# Nanobody mutations against a bacterial methylated-DNA-[protein]-cysteine S-methyltransferase DNA binding domain-containing protein

Target sequence: MQGKVQQTEFYRKIVAVVCSIPPGRVASYGQVAALAGFPGYARHVSRVLRAVPDGDEVPWHRVLSAEGRVRIPHAAGAQVQRQLLLQEGVAVDGRRVDLKRFGWDPFAGK

Starting nanobody, numbered sequentially rather than by an antibody scheme: QVQLVESGGGLVQVGGSLRLSCVVSGSIRSLASTGWYRQAPGKRREMVADIMRFDVILYAGSVKGRFTISRDNAKKTSYLQMNNVKPEDTGVYYCRLTRKGDYWGQGTQVTVSS

Predicted starting complex, target first:
């Protein structure tokens, strides 16, 4: 099951995009989907990230809601996500990240 | 620990070709996401091409069909083949590696002349 899911074009492109988010930057689920070539598939991005095996070094913690809210994008939970973001110098105010300040812009190298 | 060194830049005539190389050194096992960016004088740095995990490739629209990004993981090297170059391709070309950290080279100048 996991091997077949991991071989799908959607899974591969989503994981590839997420793995390209640099430390200290964040992206929304919608941004990830659009960059992967699947605009409008934002809610499917979270399903992919929850399916990533624990040993894979996919930086799921860098993916947030469009409002910049820290949620539960992975089995590890929102508190782990907050801690990982703080370790990278991303300010988290309660459960919010300022996407204007920390948003990833892959086309500008930011 | 991790260093990126670009080479292969120089003067090239309009319509010509040039191949840039980026050698990654240091303690790194793979080139998961390696990209090329460029900056012309007075302009913002912009993405040219990025080769990501699973060999997912993204090109800027302005270079699609003319430039080709590739890599050789055994040599820890990324390549940018620039064909049919135009004056607007002039700029400093930077290699970027995103893997746990975010690493940039110092850049190599490409100048397109008629």
């Amino acid at each position: 099951m996991q091997g077949k899911v991991q071989q799908t074009e959607f899974y591969r492109k989503i994981v590839a995009v997420v793995c390209s988010i640099p430390p200290g930057r964040v992206a929304s689920y919608g941004q990830v989907a659009a960059l992967a070539g699947f605009p409008g598939y934002a809610r499917h991005v979270s399903r992919v990230l929850r399916a990533v095996p624990d040993g894979d070094e996919v930086p799921w913690h860098r993916v947030l809601s469009a409002e910049g809210r820290v949620r539960i994008p992975h089995a590890a939970g929102a508190q782990v996500q907050r801690q990982l973001l703080l370790q990278e110098g991303v300010a988290v105010d309660g459960r919010r990240v300022d996407l204007k300040r920390f948003g990833w812009d892959p086309f500008a190298g930011k | 620990q991790v260093q990126l060194v670009e080479s292969g830049g120089g003067l090239v005539q309009v319509g010509g070709s040039l191949r840039l190389s980026c050698v990654v050194s240091g303690s790194i096992r793979s080139l998961a996401s390696t990209g090329w960016y460029r900056q012309a004088p007075g302009k913002r740095r912009e993405m040219v091409a990025d080769i990501m995990r699973f060999d997912v490739i993204l090109y800027a629209g302005s270079v699609k069909g003319r430039f080709t990004i590739s890599r050789d993981n055994a040599k820890k090297t990324s390549y940018l083949q620039m064909n049919n170059v135009k004056p607007e391709d002039t700029g400093v070309y930077y290699c970027r590696l995103t893997r746990k950290g975010d690493y940039w080279g110092q850049g190599t100048q490409v100048t397109v002349s008629s």

All structures and binding effects here are model predictions, so experiments might show something different.

## Trial 1: p.Arg53Tyr

The CDR2 mutation p.Arg53Tyr is predicted to be strongly deleterious. In the incumbent, still the starting design, Arg53 lies against target Val15 and Ala16 and forms a salt bridge with Asp56. The variant cannot be placed reliably on the target. Tyrosine lacks both the charge and the flexibility of arginine, and either may matter.

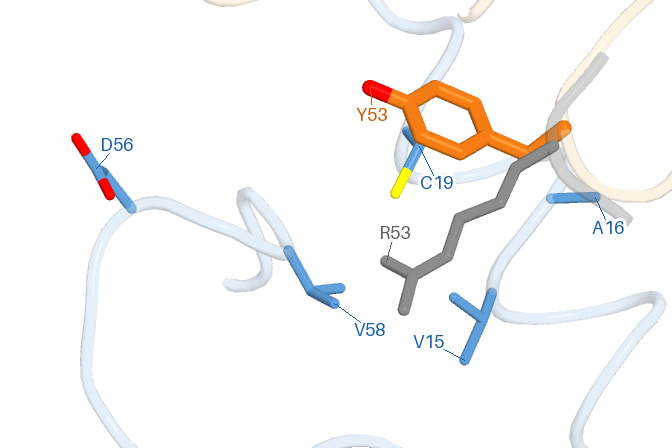
p.Arg53Tyr near target Val15, Ala16 and Asp56, with the old side chain gray, the new one orange and target residues blue. Here and below, any dashes link polar atoms that lie close in one sampled model; the text goes by what most predictions agree on, which may be fewer bonds.

## Trial 2: p.Phe54Arg and p.Thr98Trp

Together, p.Phe54Arg in CDR2 and p.Thr98Trp in CDR3 score far below the incumbent. Phe54 normally rests on target Arg12 and Val15, and Thr98 on Ser20 and Pro22, but the variant has no dependable binding mode. Repulsion from target Arg12 and crowding by tryptophan are both plausible, and this trial cannot separate them.

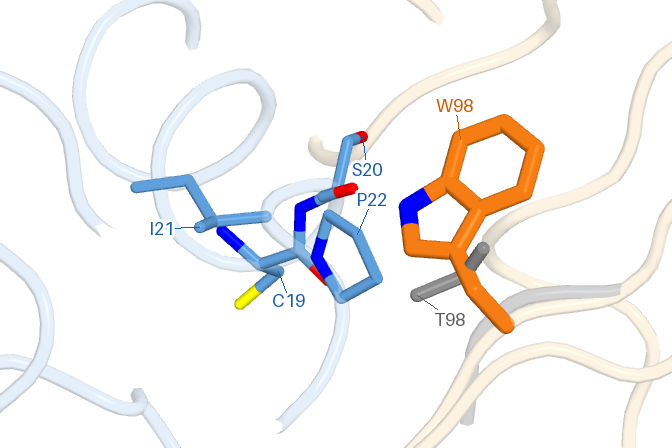
p.Thr98Trp near target Ser20 and Pro22, with the variant overlaid on the earlier pose.

## Trial 3: p.Arg96His

With p.Arg96His in CDR3, the modelled interaction gets much weaker. Arg96 only grazes target Pro22, Gly109 and Lys110, yet the histidine variant's placement is uncertain. Such light contacts do not explain so large an effect.

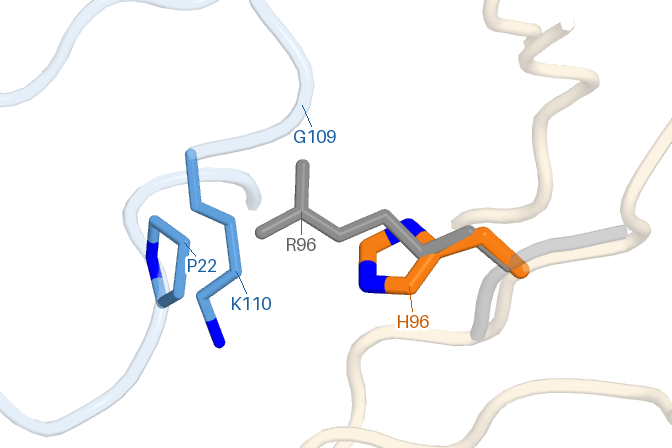
p.Arg96His near target Pro22, Gly109 and Lys110.

## Trial 4: p.Arg96Gly

At the same position, p.Arg96Gly is expected to reduce affinity sharply. The model again finds no reliable complex. Since removing the side chain fares as poorly as substituting a ring, crowding is an unlikely common cause. Arg96 may instead support the nanobody's own CDR3 conformation.

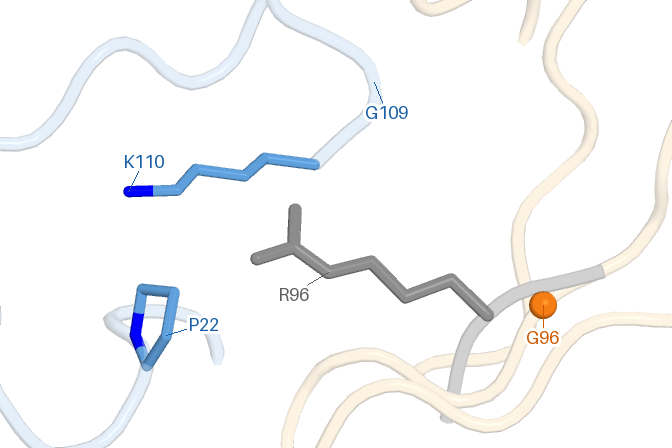
p.Arg96Gly beside target Pro22, Gly109 and Lys110.

## Trial 5: p.Phe54Glu

The CDR2 mutation p.Phe54Glu is predicted to be deleterious. Glu54 forms a salt bridge with target Arg12 and touches Ala16, but gives up phenylalanine's contact with Val15. Binder Arg53 loses both Val15 and its bridge to target Asp56, and binder Val56 loses Ala16. The new charge pair, even with an added contact from binder Lys100 to target Glu57, apparently cannot offset this loosening.

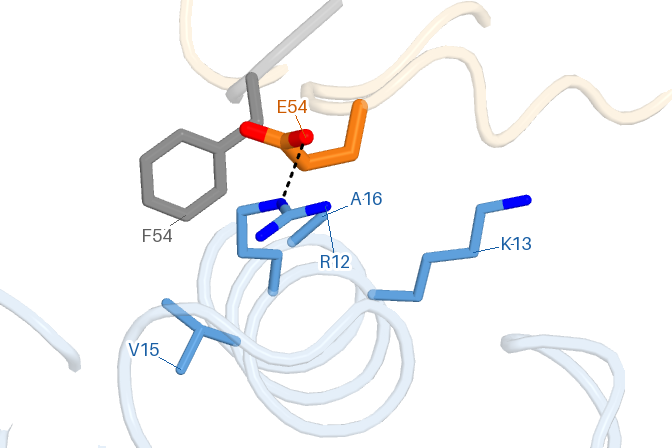
p.Phe54Glu among target Arg12, Val15 and Ala16.

## Trial 6: p.Leu31Asn

In CDR1, p.Leu31Asn is expected to enhance affinity, and the variant becomes the incumbent. Leu31 has no consistent target contact, whereas Asn31 brushes Cys19 and Glu57. A small polar amide may suit the surroundings of this acidic loop residue better than leucine, though such faint contacts leave the reason open.

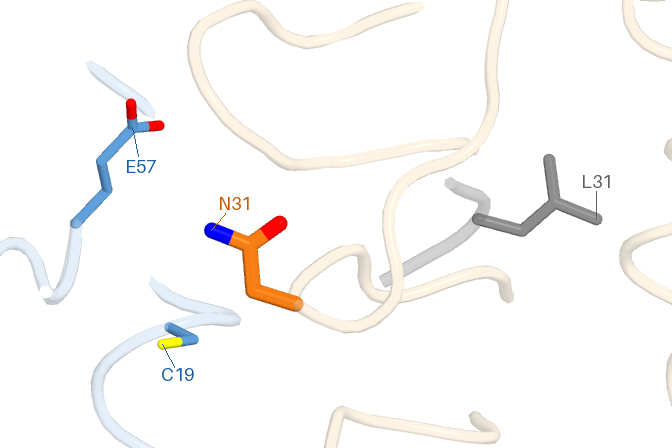
p.Leu31Asn near target Cys19 and Glu57, with the old binder overlaid on the new pose.

## Trial 7: p.Val56Phe

The modelled interaction gets stronger with p.Val56Phe in CDR2, which joins p.Leu31Asn in the incumbent. Val56 lies against target Lys13 and Ala16; Phe56 keeps both and also reaches Arg12. The larger ring probably covers more of this helix, where the long carbon stems of arginine and lysine offer nonpolar surface despite their charged tips.

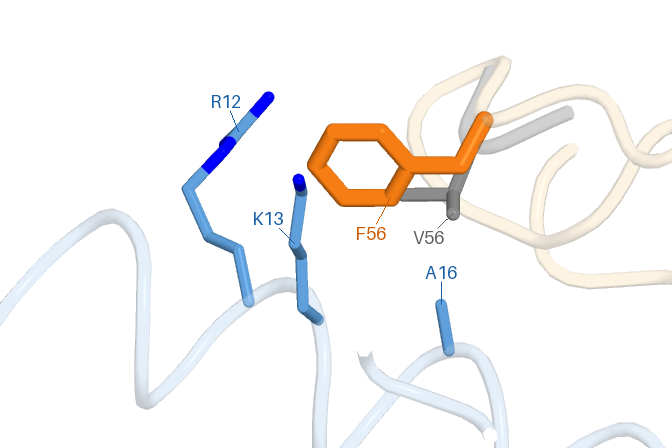
p.Val56Phe against target Arg12, Lys13 and Ala16.

## Trial 8: p.Lys100Arg

The CDR3 mutation p.Lys100Arg is predicted to be neutral and is not adopted. Lys100 skims target Pro23, Glu57 and Arg62, while Arg100 settles against Glu57 and forms a salt bridge. Binder Arg99 already pairs with that glutamate in the incumbent, so another positive partner may add little.

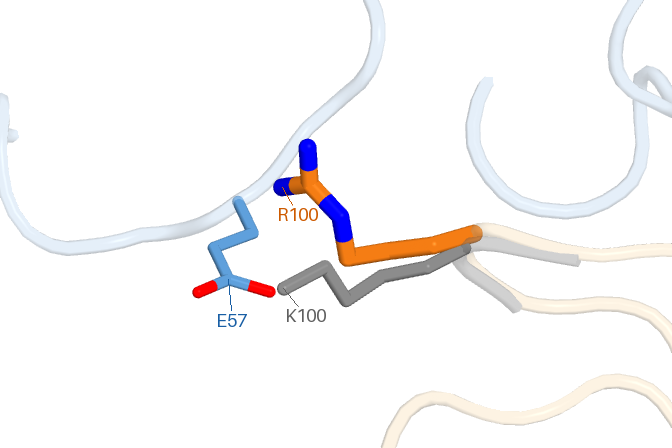
p.Lys100Arg beside target Glu57.

## Trial 9: p.Arg53Met

Back in CDR2, p.Arg53Met scores below the incumbent. Methionine preserves arginine's contacts with target Val15, Ala16 and Cys19 but cannot form the salt bridge to Asp56. Binder Arg99 also loses its bridge to target Glu57, while binder Arg96 moves against Pro22. Nonpolar contact alone therefore seems insufficient at position 53.

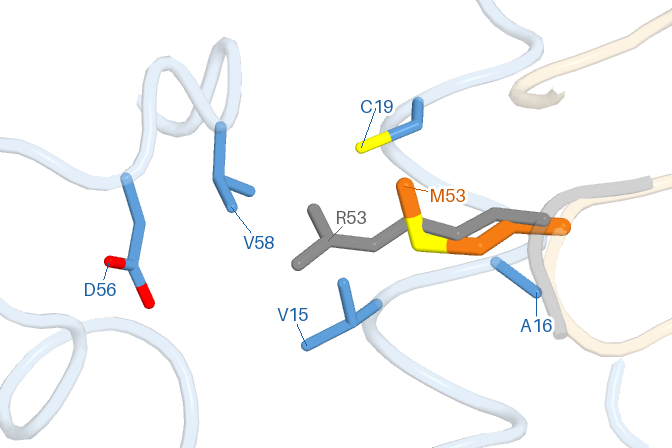
p.Arg53Met near target Val15, Ala16, Cys19 and Asp56.

## Trial 10: p.Arg99Gly and p.Lys100Arg

Combining p.Arg99Gly and p.Lys100Arg in CDR3 is predicted to be beneficial, and both enter the incumbent. Position 99 gives up its salt bridge to target Glu57, leaving glycine in faint contact with Cys19, Pro23 and Arg62. Arg100 merely brushes Pro23 and Arg62, but binder Asn31 gains a hydrogen bond to the Glu57 backbone.

Because p.Lys100Arg alone is neutral, the gain probably needs the glycine, by itself or in combination. Removing a long side chain may let CDR1 settle closer to the target loop.

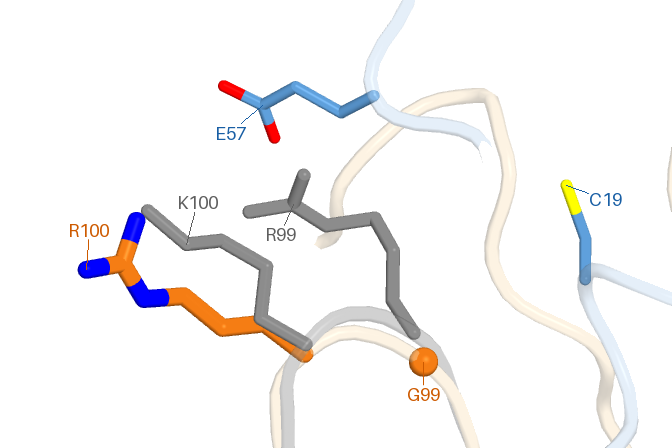
p.Arg99Gly and p.Lys100Arg near target Cys19 and Glu57.

## Trial 11: p.Phe54His

The CDR2 mutation p.Phe54His is expected to hurt. Histidine keeps the contact with target Arg12 but loses Val15. Binder Phe56 shifts from Arg12 toward Val17 and Ala36, and binder Leu58 leaves target Phe107. A smaller, more polar ring seems a poor substitute on this nonpolar patch.

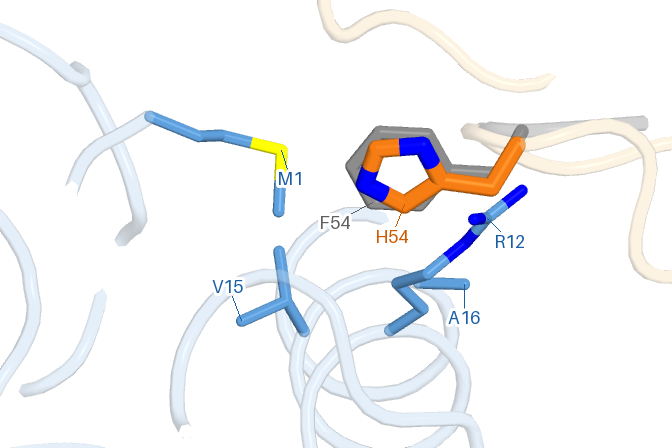
p.Phe54His near target Arg12, Val15 and Ala16.

## Trial 12: p.Phe54Ala

With p.Phe54Ala, the modelled interaction gets far weaker. Alanine hardly reaches target Arg12 and misses Val15. Binder Phe56 again trades Arg12 for Val17 and Ala36, and binder Arg53 loses its bridge to target Asp56. Glutamate, histidine and alanine all forfeit Val15, suggesting that the phenyl ring both covers this residue and steadies its CDR2 neighbors.

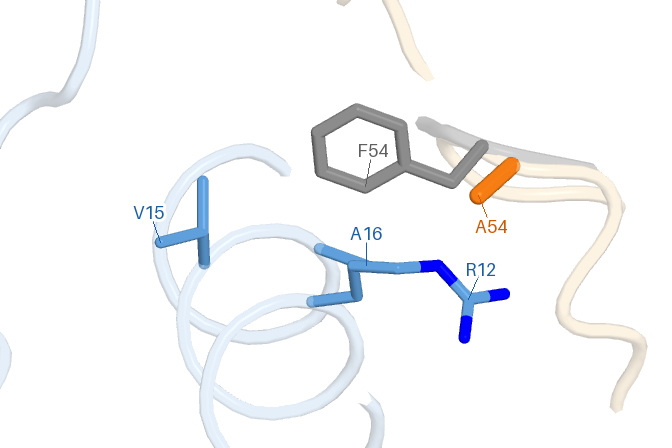
p.Phe54Ala beside target Arg12, Val15 and Ala16.

## Trial 13: p.Arg29Tyr

In CDR1, p.Arg29Tyr scores about level with the incumbent and is not kept. Arg29 forms a salt bridge with target Glu57, whereas tyrosine lies against that residue and hydrogen-bonds to its backbone. The exchange appears roughly even.

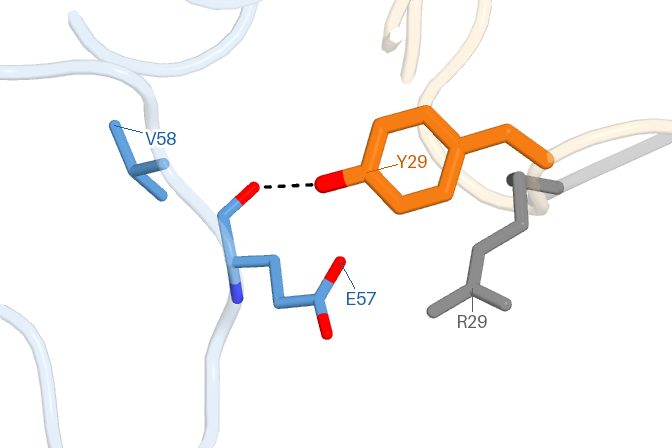
p.Arg29Tyr near target Glu57 and Val58.

## Trial 14: p.Arg29Gln

Affinity is expected to stay about the same with p.Arg29Gln, so the incumbent stands. Glutamine replaces the salt bridge to target Glu57 with a hydrogen bond. Taken with tyrosine, this suggests that position 29 needs no positive charge when another polar contact is available.

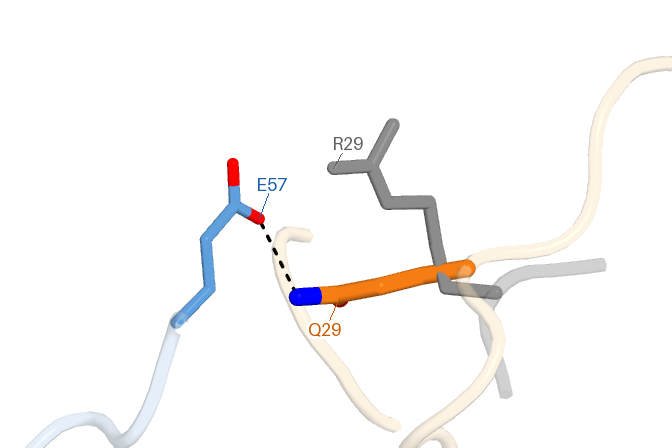
p.Arg29Gln beside target Glu57.

## Trial 15: p.Arg53Trp and p.Gly101Val

The pairing of p.Arg53Trp in CDR2 with p.Gly101Val in CDR3 is expected to hurt badly. In the incumbent, Arg53 bridges to target Asp56 and Gly101 grazes Pro23; the variant has no trustworthy placement. Tryptophan removes the charge, as tyrosine does, but valine could also restrict the CDR3 backbone, so neither can be singled out.

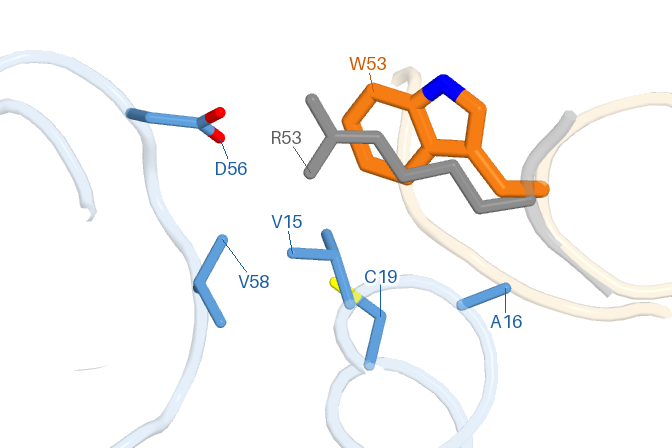
p.Arg53Trp near target Val15, Ala16 and Asp56, with the variant overlaid on the earlier pose.

## Trial 16: p.Arg53Lys and p.Gly99Leu

A variant carrying p.Arg53Lys in CDR2 and p.Gly99Leu in CDR3 scores far below the incumbent. Lys53 contacts target Val15, Ala16 and Cys19 but, despite its charge, makes no bridge to Asp56. Leu99 only skims Cys19 and Arg62, and binder Asn31 loses its hydrogen bond to target Glu57. Lysine's shorter reach, renewed bulk at position 99, or both could be responsible.

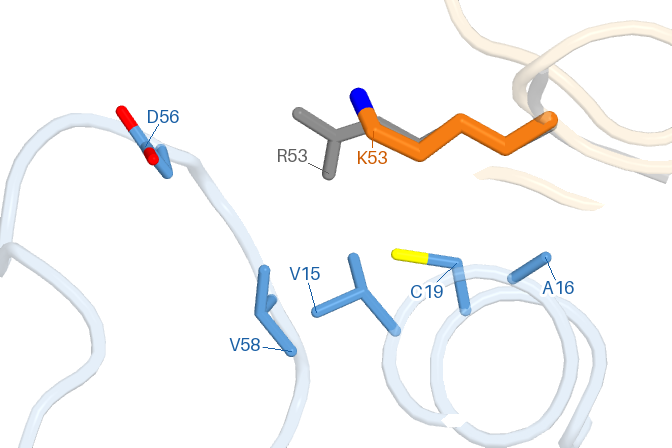
p.Arg53Lys near target Val15, Ala16, Cys19 and Asp56.

## Trial 17: p.Phe56Ser and p.Arg96Ser

Introducing p.Phe56Ser in CDR2 and p.Arg96Ser in CDR3 is predicted to be strongly deleterious. No reliable complex emerges. Serine removes the ring that covers target Arg12, Lys13 and Ala16, while Arg96 has only a light contact with Pro22 to lose. However, other Arg96 replacements are very damaging alone, so the loss cannot be assigned to position 56.

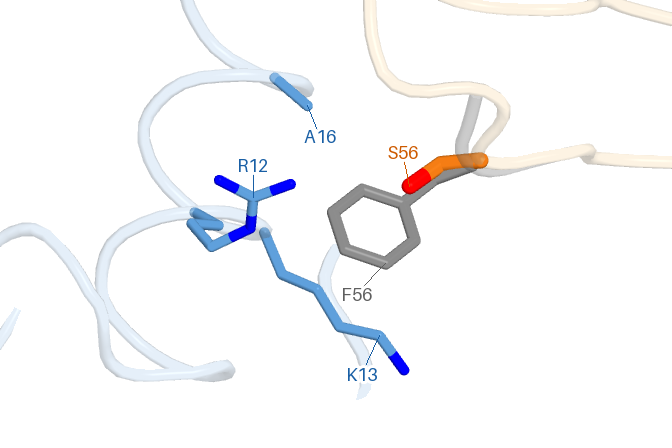
p.Phe56Ser near target Arg12, Lys13 and Ala16, with the variant overlaid on the earlier pose.

## Trial 18: p.Asp102Tyr

The CDR3 mutation p.Asp102Tyr is predicted to be neutral, leaving the incumbent unchanged. Asp102 rests on target Pro22 and Pro23; tyrosine keeps Pro22 and hydrogen-bonds to the Gly109 backbone. Binder framework residue Tyr37 gains a hydrogen bond to the target Pro106 backbone and a contact with Ala108, but binder Leu58 loses target Phe107. These gains and losses seem to cancel.

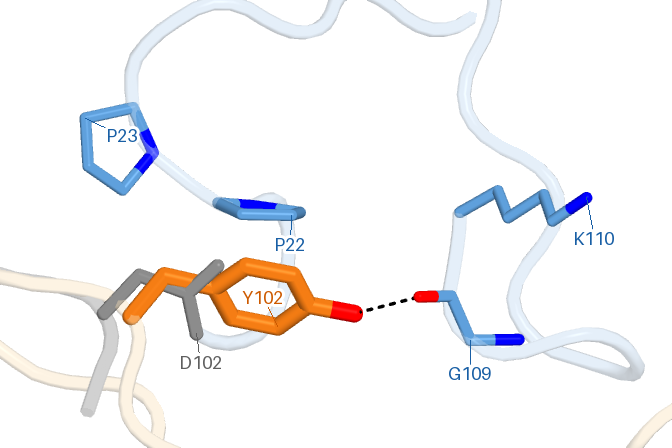
p.Asp102Tyr among target Pro22, Pro23, Gly109 and Lys110.

## The resulting design

The best design comes from trial 10 and carries p.Leu31Asn, p.Val56Phe, p.Arg99Gly and p.Lys100Arg. It scores far above the starting nanobody, and its interface is predicted with confidence.

Final sequence: QVQLVESGGGLVQVGGSLRLSCVVSGSIRSNASTGWYRQAPGKRREMVADIMRFDFILYAGSVKGRFTISRDNAKKTSYLQMNNVKPEDTGVYYCRLTGRGDYWGQGTQVTVSS

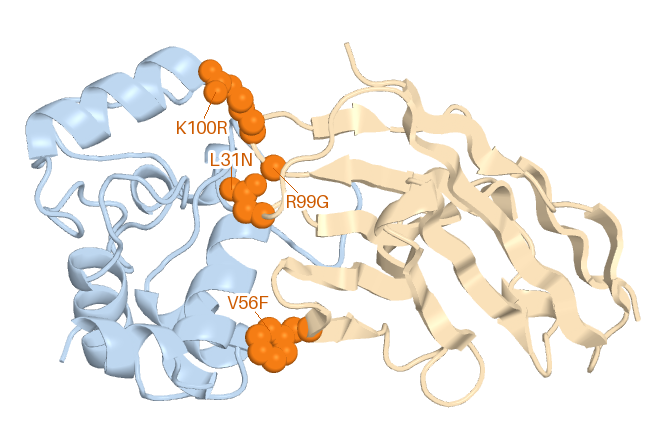
The final complex, with the target pale blue, the binder pale orange and side chains that differ from the start as orange spheres.

## What the predictions favor

The predictions favor broad nonpolar coverage of the target helix from Arg12 to Ser20. In CDR2, Phe54 covers Arg12 and Val15, and Phe56 covers Arg12, Lys13 and Ala16. Position 53 favors arginine, whose stem lies along the helix while its tip pairs with target Asp56. Binder Met52 and Ser33 complete this patch but are untested.

Around target Glu57, the favored arrangement is a small polar Asn31 bonded to the backbone, with glycine at binder position 99, tested alongside Arg100. Binder position 29 accepts arginine, tyrosine or glutamine, all able to make polar contacts.

Binder Thr98 and Asp102 meet target Pro22, with tyrosine tolerated at 102. Binder Met47 and Leu58, neither varied here, hold target Phe107, and binder Tyr37 meets Gly109.

The predictions argue against smaller or polar residues at binder position 54, replacing Arg53, and probably restoring bulk at 99. They also favor keeping Arg96, however slight its contacts look. A new salt bridge is not enough on its own, particularly when it costs nonpolar contact along the target helix.